# Nanobody variants against a winged helix-turn-helix regulator

The target was a winged helix-turn-helix transcriptional regulator from Actinomycetota.

Target sequence: MRPVNRDPAAPLGLADQVAAELRRAIADGEAAVGERLPPAKDLAAVLGVNRNTVLAALRALRDEGLVDFRRGRGVIVAGTPERGAVVVRAGELVRLARHLGYGTEELVEIIRAVR

Starting nanobody sequence: ELQLVESGGGLVQAGGSLTVSCAASGDSIRLYNMGWSRQAPGKERELVAEIKANGGTNYADTVKGRFTISRDNAKNTLYLQMNSLKPEDTAMYYCAAYRVVFPKSAKVHWGQGTQVTVSG

A model of the two together, with the target as the first chain:
């Protein structure tokens, strides 16, 4: 229930705070697109949070398009917060198009026609 | 944007004790490394004590055993307890906070400082 908080003065949950800090670092250019993040275990140790808190934060960033999980234990910066917003909306569009029966090429043409 | 305001400085007799505080606003200090630095007239600013987000502490040799750094994340406040004060501890004391994940590029946030003067 972290996104829905009945006390508007209550602080963000710890996973949300970790996600916000990593998001801020990416936005500020401290972690560049294509750069590998430290392992979750190491982030947890430096931040003084449990590993599952870091994993929850990283999954949120992945769902936003900011990081990508690689085979062989890597998390890579995949985009900026601005690009991440575009990726989320594009994902919504792709799901809608598939539901309506549009193929990938049709969707690309629709996108190219949008002014 | 994290903002830091120090307080609690003042005049104290040699051998006495004093606690200085640093109230943070605009962001939570929970994920920051934090520290106290001091600057005496005509000298360079020097690190006095550091407390990491994970709780680890480091002290300058000149203050070990006399000073204790602590943080209260719930109150968003950093503390420095200074015992057995010496005239050499007279300085402006500054609070600092910096990010831990990418320390090479991390911005250091500084307060305005609080004056500690040790007489005798």
């Amino acid at each position: 229930m972290r996104p829905v908080n009945r006390d508007p003065a209550a602080p963000l949950g710890l996973a949300d705070q970790v996600a916000a800090e990593l998001r801020r670092a990416i936005a500020d250019g401290e972690a560049a697109v294509g750069e590998r993040l430290p392992p979750a275990k190491d982030l947890a140790a430096v931040l003084g949070v449990n590993r599952n808190t870091v994993l929850a934060a990283l999954r949120a960033l992945r769902d936003e398009g900011l990081v990508d999980f690689r085979r062989g234990r890597g998390v890579i910066v995949a985009g900026t917060p601005e690009r991440g917003a575009v990726v989320v909306r594009a994902g919504e569009l792709v799901r809608l198009a598939r539901h309506l029966g549009y193929g990938t090429e049709e969707l690309v043409e629709i996108i190219r026609a949008v002014r | 944007e994290l903002q830091l305001v120090e307080s609690g400085g003042g005049l104290v007799q040699a051998g006495g004790s004093l606690t200085v505080s640093c109230a943070a606003s605009g962001d939570s200090i929970r994920l920051y490394n934090m520290g106290w630095s001091r600057q005496a007239p005509g000298k360079e600013r020097e690190l006095v004590a550091e407390i990491k987000a994970n709780g680890g502490t480091n002290y300058a040799d000149t203050v070990k055993g006399r000073f204790t750094i602590s943080r209260d994340n719930a109150k968003n406040t950093l503390y420095l307890q200074m015992n057995s004060l010496k005239p050499e501890d007279t300085a402006m004391y500054y609070c600092a906070a910096y990010r831990v994940v990418f320390p090479k590029s991390a911005k250091v946030h500084w307060g305005q400082g609080t004056q500690v003067t040790v007489s005798g």

All structures and binding changes described here were predicted by a computational model, and none was measured.

## 1. R99S and F102R

The starting nanobody, serving as the first template, received R99S and F102R in CDR3, and predicted binding was reduced. In the template, Arg99 formed salt bridges with target Glu21 and Asp28, while Phe102 lay against target Ala25, Glu30, Ala31, Leu37 and Pro38. The variant could not be placed reliably. Losing either the charge pairing or the nonpolar ring could have been responsible.

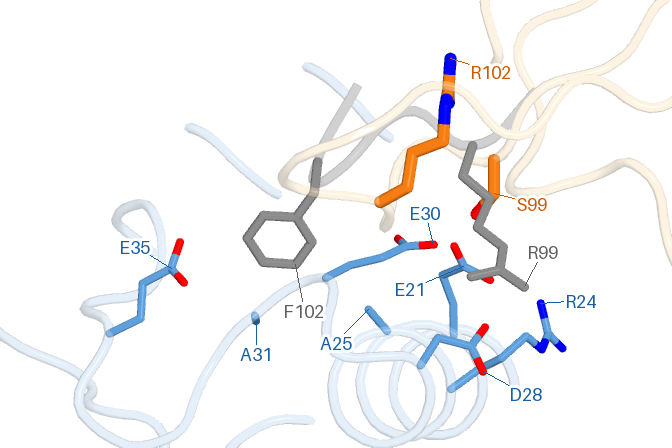
R99S and F102R are overlaid on the template's pose near target Glu21, Asp28, Glu30 and Ala31, with old side chains gray, new ones orange and target residues blue. These views use one predicted model apiece and draw its polar contacts as dashes; the text follows the consensus of the predictions, so the two can differ.

## 2. R30A and R99Q

The design carrying R30A in CDR1 and R99Q in CDR3 underperformed in silico. Binder Arg30 had donated hydrogen bonds to the backbone of target Leu47 and Gly48, which an alanine side chain cannot do. Glutamine at 99 remained polar but had no charge to offer target Glu21 and Asp28. No dependable pose emerged, so both explanations remained inferences.

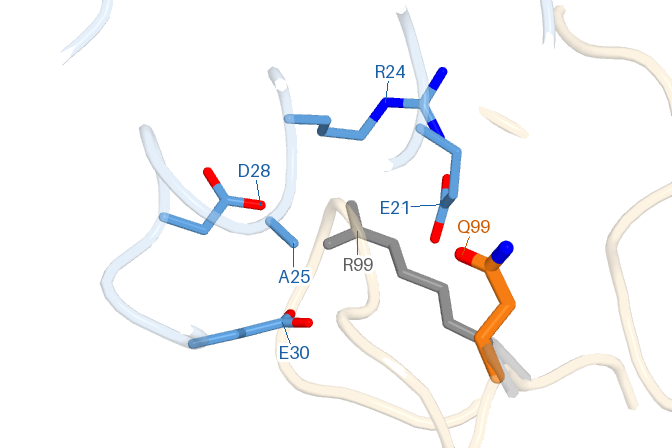
R99Q is shown on the template's pose beside target Glu21, Arg24 and Asp28.

## 3. S28Q and V100W

Combining S28Q in CDR1 with V100W in CDR3 was disfavored by the calculation. In the template, Ser28 only grazed target Gln17, and Val100 rested on target Leu47. Tryptophan may have been too bulky for the space valine occupied, although the variant's placement was uncertain and the glutamine could also have contributed.

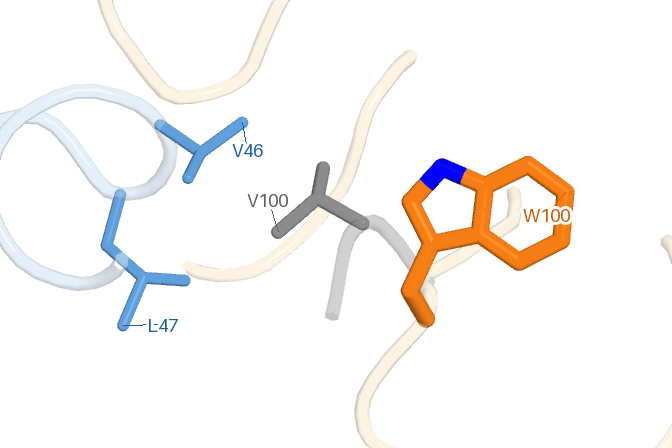
V100W is superimposed on the template's pose next to target Val46 and Leu47.

## 4. L31Y and R99K

With L31Y in CDR1 and R99K in CDR3, the modelled design scored below the template. Binder Leu31 had occupied a largely nonpolar patch formed by target Gln17, Val18 and Leu47, where a tyrosine hydroxyl might be costly to bury. Lysine kept the charge at 99 but lacked arginine's broad guanidinium group, which can engage several acids at once. The model gave no trustworthy pose for checking either idea.

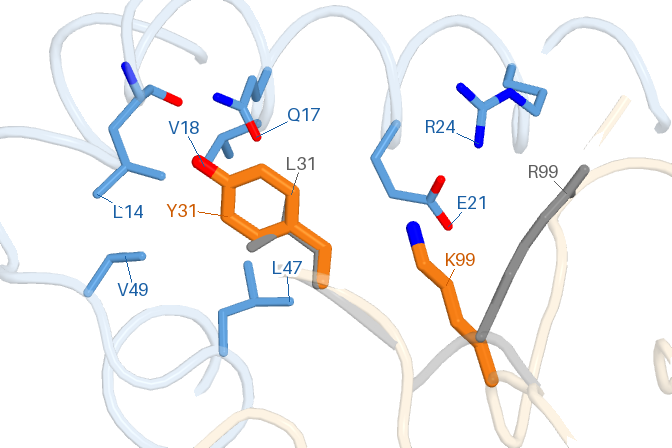
L31Y and R99K appear on the template's pose with target Gln17, Val18, Glu21 and Leu47.

## 5. R30N and A53V

R30N in CDR1 and A53V in CDR2 were together expected to reduce affinity. Both positions had addressed target Leu47, binder Arg30 by hydrogen bonding to its backbone and binder Ala53 by packing. Asparagine may have been too short to reach, or valine too wide to fit, but the variant's binding geometry was unresolved.

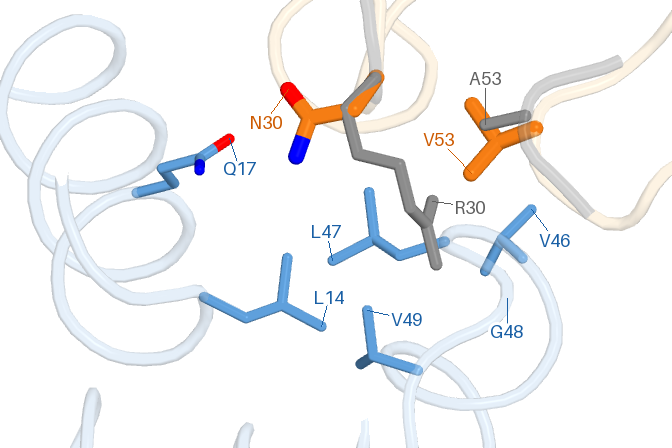
R30N and A53V are laid onto the template's pose near target Val46, Leu47 and Gly48.

## 6. L31F and S105N

L31F in CDR1 was paired with S105N in CDR3, and predicted binding was improved. Binder Phe31 kept leucine's contacts with target Gln17, Val18 and Leu47 and added Glu21 and Val49, suggesting that the ring filled the patch more completely. Binder Asn105 settled against target Glu30, which serine had only brushed.

Elsewhere in the binder, Arg99 gained contact with target Ala25, while Arg30 lost its hydrogen bond to target Gly48, Ala53 left target Leu47 and Phe102 left target Pro38. Neither substitution could be credited alone, and both entered the template.

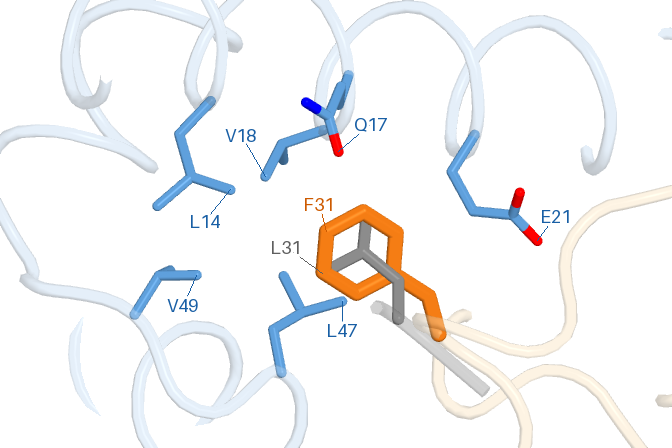
L31F is shown among target Gln17, Val18, Glu21, Leu47 and Val49.

## 7. R99E

The single CDR3 substitution R99E was strongly disfavored by the calculation. In the new template, Arg99 formed salt bridges with target Glu21, Asp28 and Glu30. Glutamate would bring a negative charge into this acidic cluster, probably turning attraction into repulsion, and the model found no convincing pose. With nothing else changed, the loss could be assigned to position 99.

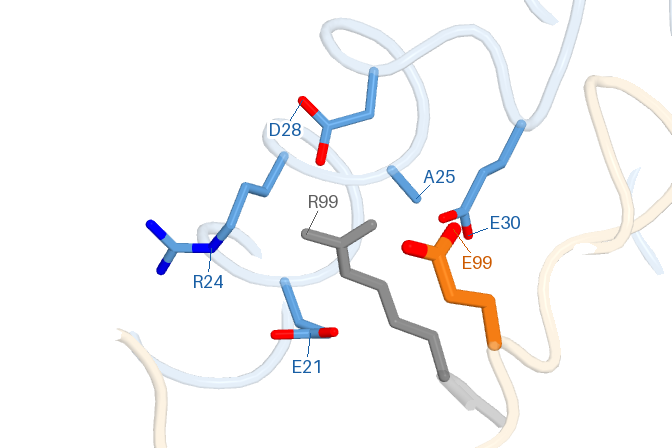
R99E is overlaid on the template's pose beside target Glu21, Asp28 and Glu30.

## 8. F102W and K107R

The CDR3 substitutions F102W and K107R gave a design that underperformed the template in silico. Binder Trp102 retained phenylalanine's contacts with target Ala25, Ala31 and Leu37 and reached Val77, but gave up Leu22 and Glu30. Binder Arg107 met target Glu30 more closely than lysine had, while binder Asn105 lost its packing there. The larger side chains may have rearranged the loop's contacts without improving its fit.

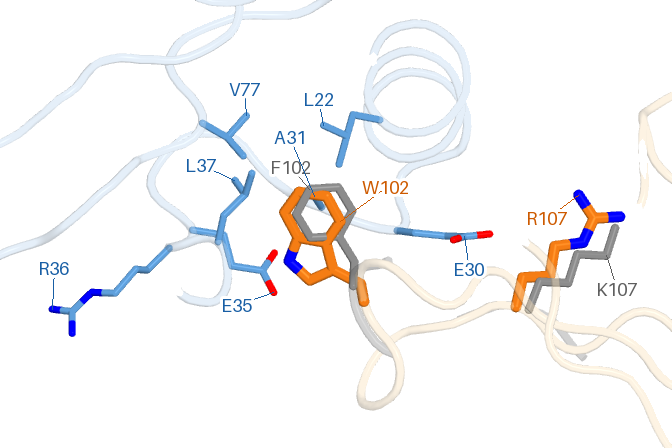
F102W and K107R are shown with target Leu22, Glu30, Ala31, Leu37 and Val77.

## 9. F31Y and N54Q

After F31Y in CDR1 and N54Q in CDR2, predicted binding was greatly reduced. Tyrosine added a hydroxyl to the ring that had nestled among target Val18, Leu47 and Val49. Glutamine lengthened a side chain that had hydrogen bonded to the backbone of target Ala45. A buried polar group or a misaligned hydrogen bond could explain the drop, though the complex was too uncertain to distinguish them.

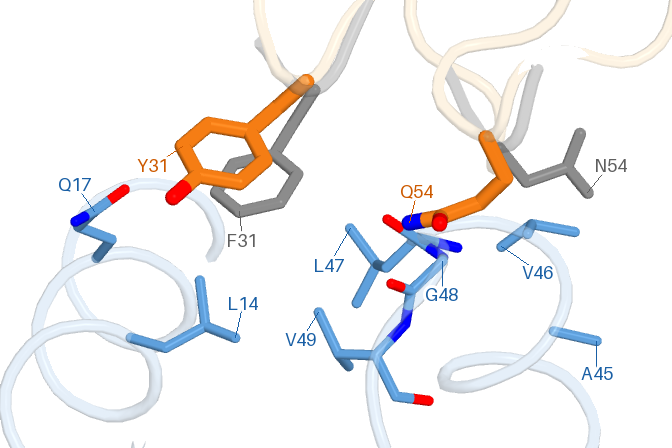
F31Y and N54Q are placed on the template's pose near target Gln17, Ala45, Leu47 and Val49.

## 10. Y32H and F102V

A design with Y32H in CDR1 and F102V in CDR3 outperformed the template in silico. Binder His32, like tyrosine, made only glancing contact with target Glu21. Binder Val102 kept target Glu30 and Ala31 but lost the ring's contacts with Leu22, Ala25 and Leu37. Nearby, binder Val101 gained packing against target Glu21, and binder Asn105 lost it against Glu30. These contacts did not readily explain the gain. Both substitutions were carried forward.

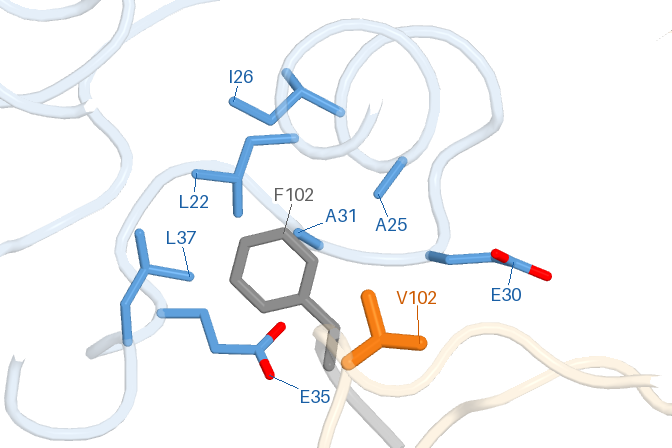
F102V is shown beside target Leu22, Ala25, Glu30, Ala31 and Leu37.

## 11. R30V

On its own, R30V in CDR1 was expected to reduce affinity. In this template, Arg30 only skimmed target Leu14, Gln17, Leu47 and Val49. Valine made no persistent target contact, and new packing between binder Lys107 and target Glu30 did not compensate. Arginine's reach or hydrogen-bonding capacity may have mattered, consistent with the earlier designs containing alanine or asparagine here.

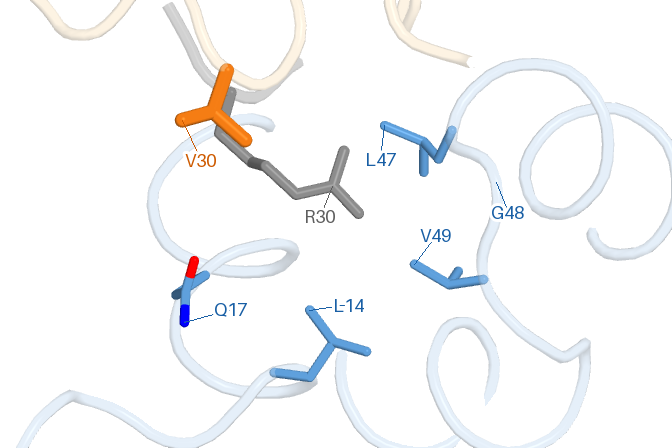
R30V appears with target Leu14, Gln17, Leu47 and Val49.

## 12. F31Q and R99K

F31Q in CDR1 together with R99K in CDR3 scored far below the template in the model. Glutamine replaced the ring that had covered target Gln17, Val18, Glu21 and Leu47 with a flexible polar group. Lysine again stood in for the arginine that bridged the target's acidic cluster. No reliable complex was obtained, and weakened packing and weakened charge pairing were both plausible causes.

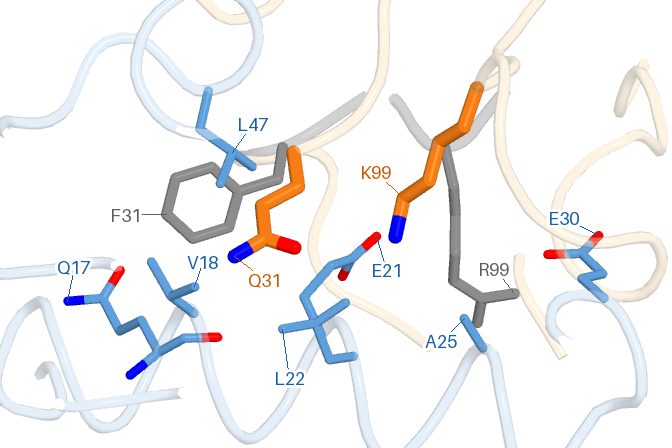
F31Q and R99K are superimposed on the template's pose near target Val18, Glu21, Glu30 and Leu47.

## 13. H32L

The lone CDR1 substitution H32L was favored by the calculation. Binder Leu32 remained as marginal to target Glu21 as histidine had been. Elsewhere in the binder, Arg99 lost packing against target Glu21, Val100 lost it against target Leu47, and Asp27 came near the like-charged target Asp28. The contacts did not account for the improvement, which might have come from an effect on loop shape. Leu32 joined the template.

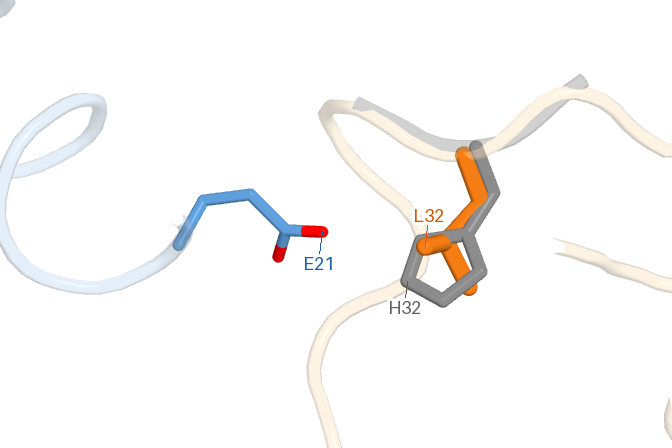
H32L is shown next to target Glu21.

## 14. N54V and V100F

Introducing N54V in CDR2 and V100F in CDR3 was expected to reduce affinity sharply. Valine could not supply the side-chain hydrogen bond from binder Asn54 to the backbone of target Ala45. Binder Val100 had leaned on target Val46, and phenylalanine, like tryptophan earlier, may have crowded that surface. The variant lacked a well-defined pose, and the two effects could not be separated.

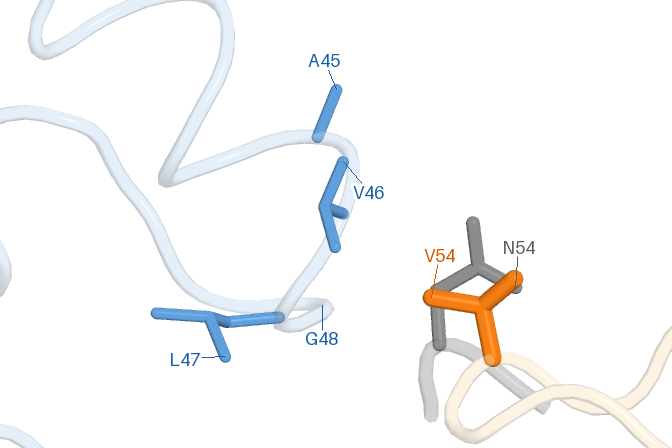
N54V is shown alongside target Ala45, Val46, Leu47 and Gly48.

## 15. L32D and P103N

The design bearing L32D in CDR1 and P103N in CDR3 underperformed by a wide margin in silico. Binder Leu32 had lightly touched target Glu21, and binder Pro103 had skirted target Glu30, Ala31, Glu35, Arg36 and Pro38. Such faint contacts explained little, and the variant's position was uncertain. Aspartate may have been repelled by Glu21, or removing proline may have loosened CDR3.

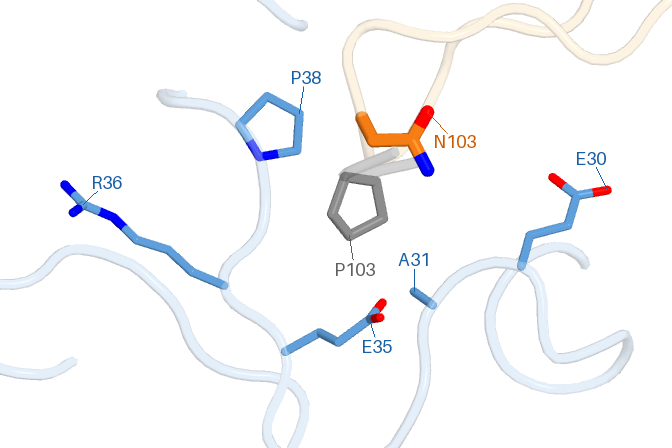
P103N appears near target Glu30, Ala31, Glu35, Arg36 and Pro38.

## 16. D27E and A106K

With D27E in CDR1 and A106K in CDR3, the modelled design scored above the template. Binder Glu27 preserved aspartate's packing and salt bridge with target Arg24, while its like-charged neighbor on the target changed from Asp28 to Glu21. Binder Lys106, like alanine, hardly touched target Glu30, but binder Lys107 gained packing there. The longer acid may have met Arg24 more comfortably, or the added positive charge may have suited the acidic surroundings. Both substitutions were retained.

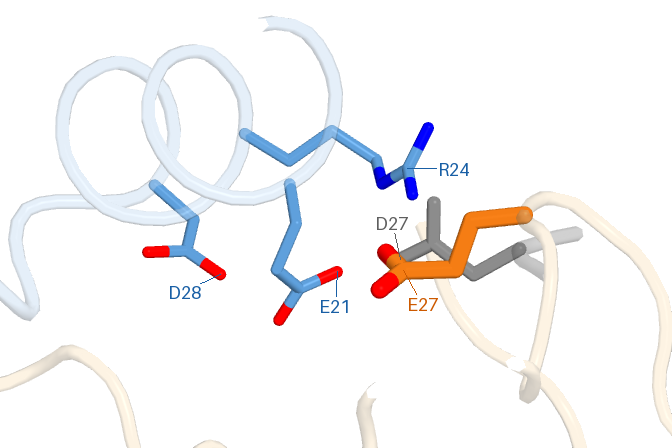
D27E is shown with target Glu21, Arg24 and Asp28.

## 17. R99S and K106F

The calculation heavily disfavored the CDR3 pair R99S and K106F. Binder Arg99 had bridged target Glu21, Asp28 and Glu30 while lying against Arg24 and Ala25, whereas binder Lys106 sat at the fringe of Glu30. Both substitutions removed positive charge from an acidic region, and no credible pose resulted. The arginine was the likelier cause, given its contacts, but this design did not isolate it.

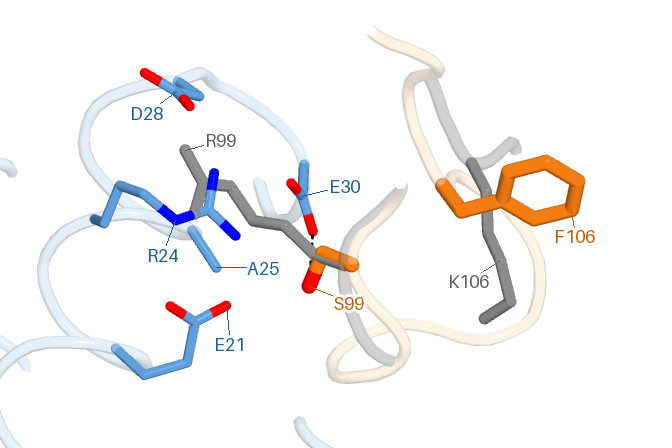
R99S and K106F are overlaid on the template's pose beside target Glu21, Asp28 and Glu30.

## 18. F31W and V101L

F31W in CDR1 was combined with V101L in CDR3, and predicted binding was greatly reduced. Binder Trp31 touched the same target residues as phenylalanine. Binder Leu101 kept target Glu21, Leu22 and Leu47 but lost Leu43. In addition, binder Glu27 lost its salt bridge to target Arg24 and its proximity to Glu21, and binder Asn54 lost a backbone-to-backbone hydrogen bond with target Val46. Extra bulk at the center may have displaced the surrounding polar contacts.

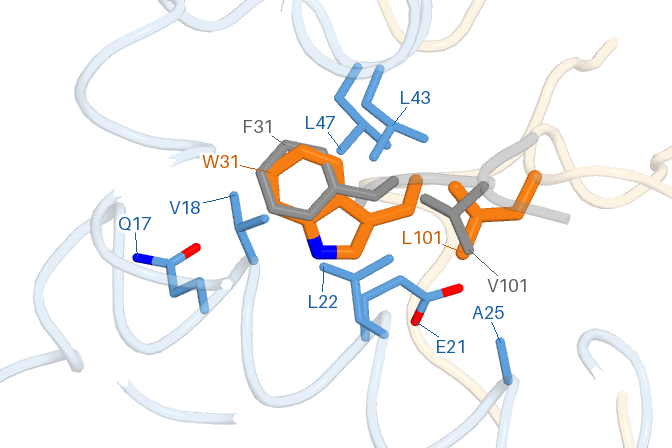
F31W and V101L are shown among target Val18, Glu21, Leu22, Leu43 and Leu47.

## The final design and what the predictions favored

Design 16 was the best overall and scored far above the starting nanobody in the calculation. It differed from the start by D27E, L31F, Y32L, F102V, S105N and A106K, and its interface was predicted with moderate confidence.

Final sequence: ELQLVESGGGLVQAGGSLTVSCAASGESIRFLNMGWSRQAPGKERELVAEIKANGGTNYADTVKGRFTISRDNAKNTLYLQMNSLKPEDTAMYYCAAYRVVVPKNKKVHWGQGTQVTVSG

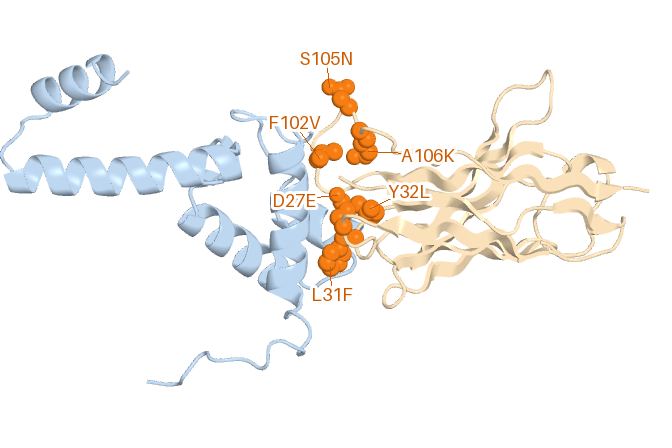
The final complex is shown with the target pale blue, the binder pale orange and the side chains that differ from the start as orange spheres.

The predictions favored arginine at binder position 99, facing target Glu21, Asp28 and Glu30. Every design that replaced it fell behind, even with lysine, although only the charge reversal was tested alone. Beside this charged anchor, they favored closely sized nonpolar side chains in the binder: Phe31 against target Val18, Leu47 and Val49, Val100 against target Val46 and Leu47, and Val101 against target Leu22, Leu43 and Leu47.

Around that center, the preferred binder offered Glu27 for a salt bridge with target Arg24, Arg30 for a hydrogen bond to target Gln17, and Asn54 for hydrogen bonds to the backbone of target Ala45 and Val46. Binder Val102 and Lys107 lay against target Glu30. Leucine was favored over histidine at binder position 32 despite making little contact.

The calculations disfavored designs with a shorter side chain at binder position 30, tyrosine, glutamine or tryptophan at 31, a replacement for Asn54, or bulkier residues at 100 and 101. The same held for arginine or tryptophan at 102, and for an acid at 32 combined with loss of Pro103. Most of these cautions came from paired substitutions, so they were less certain than the predicted benefit of keeping Arg99 and Arg30.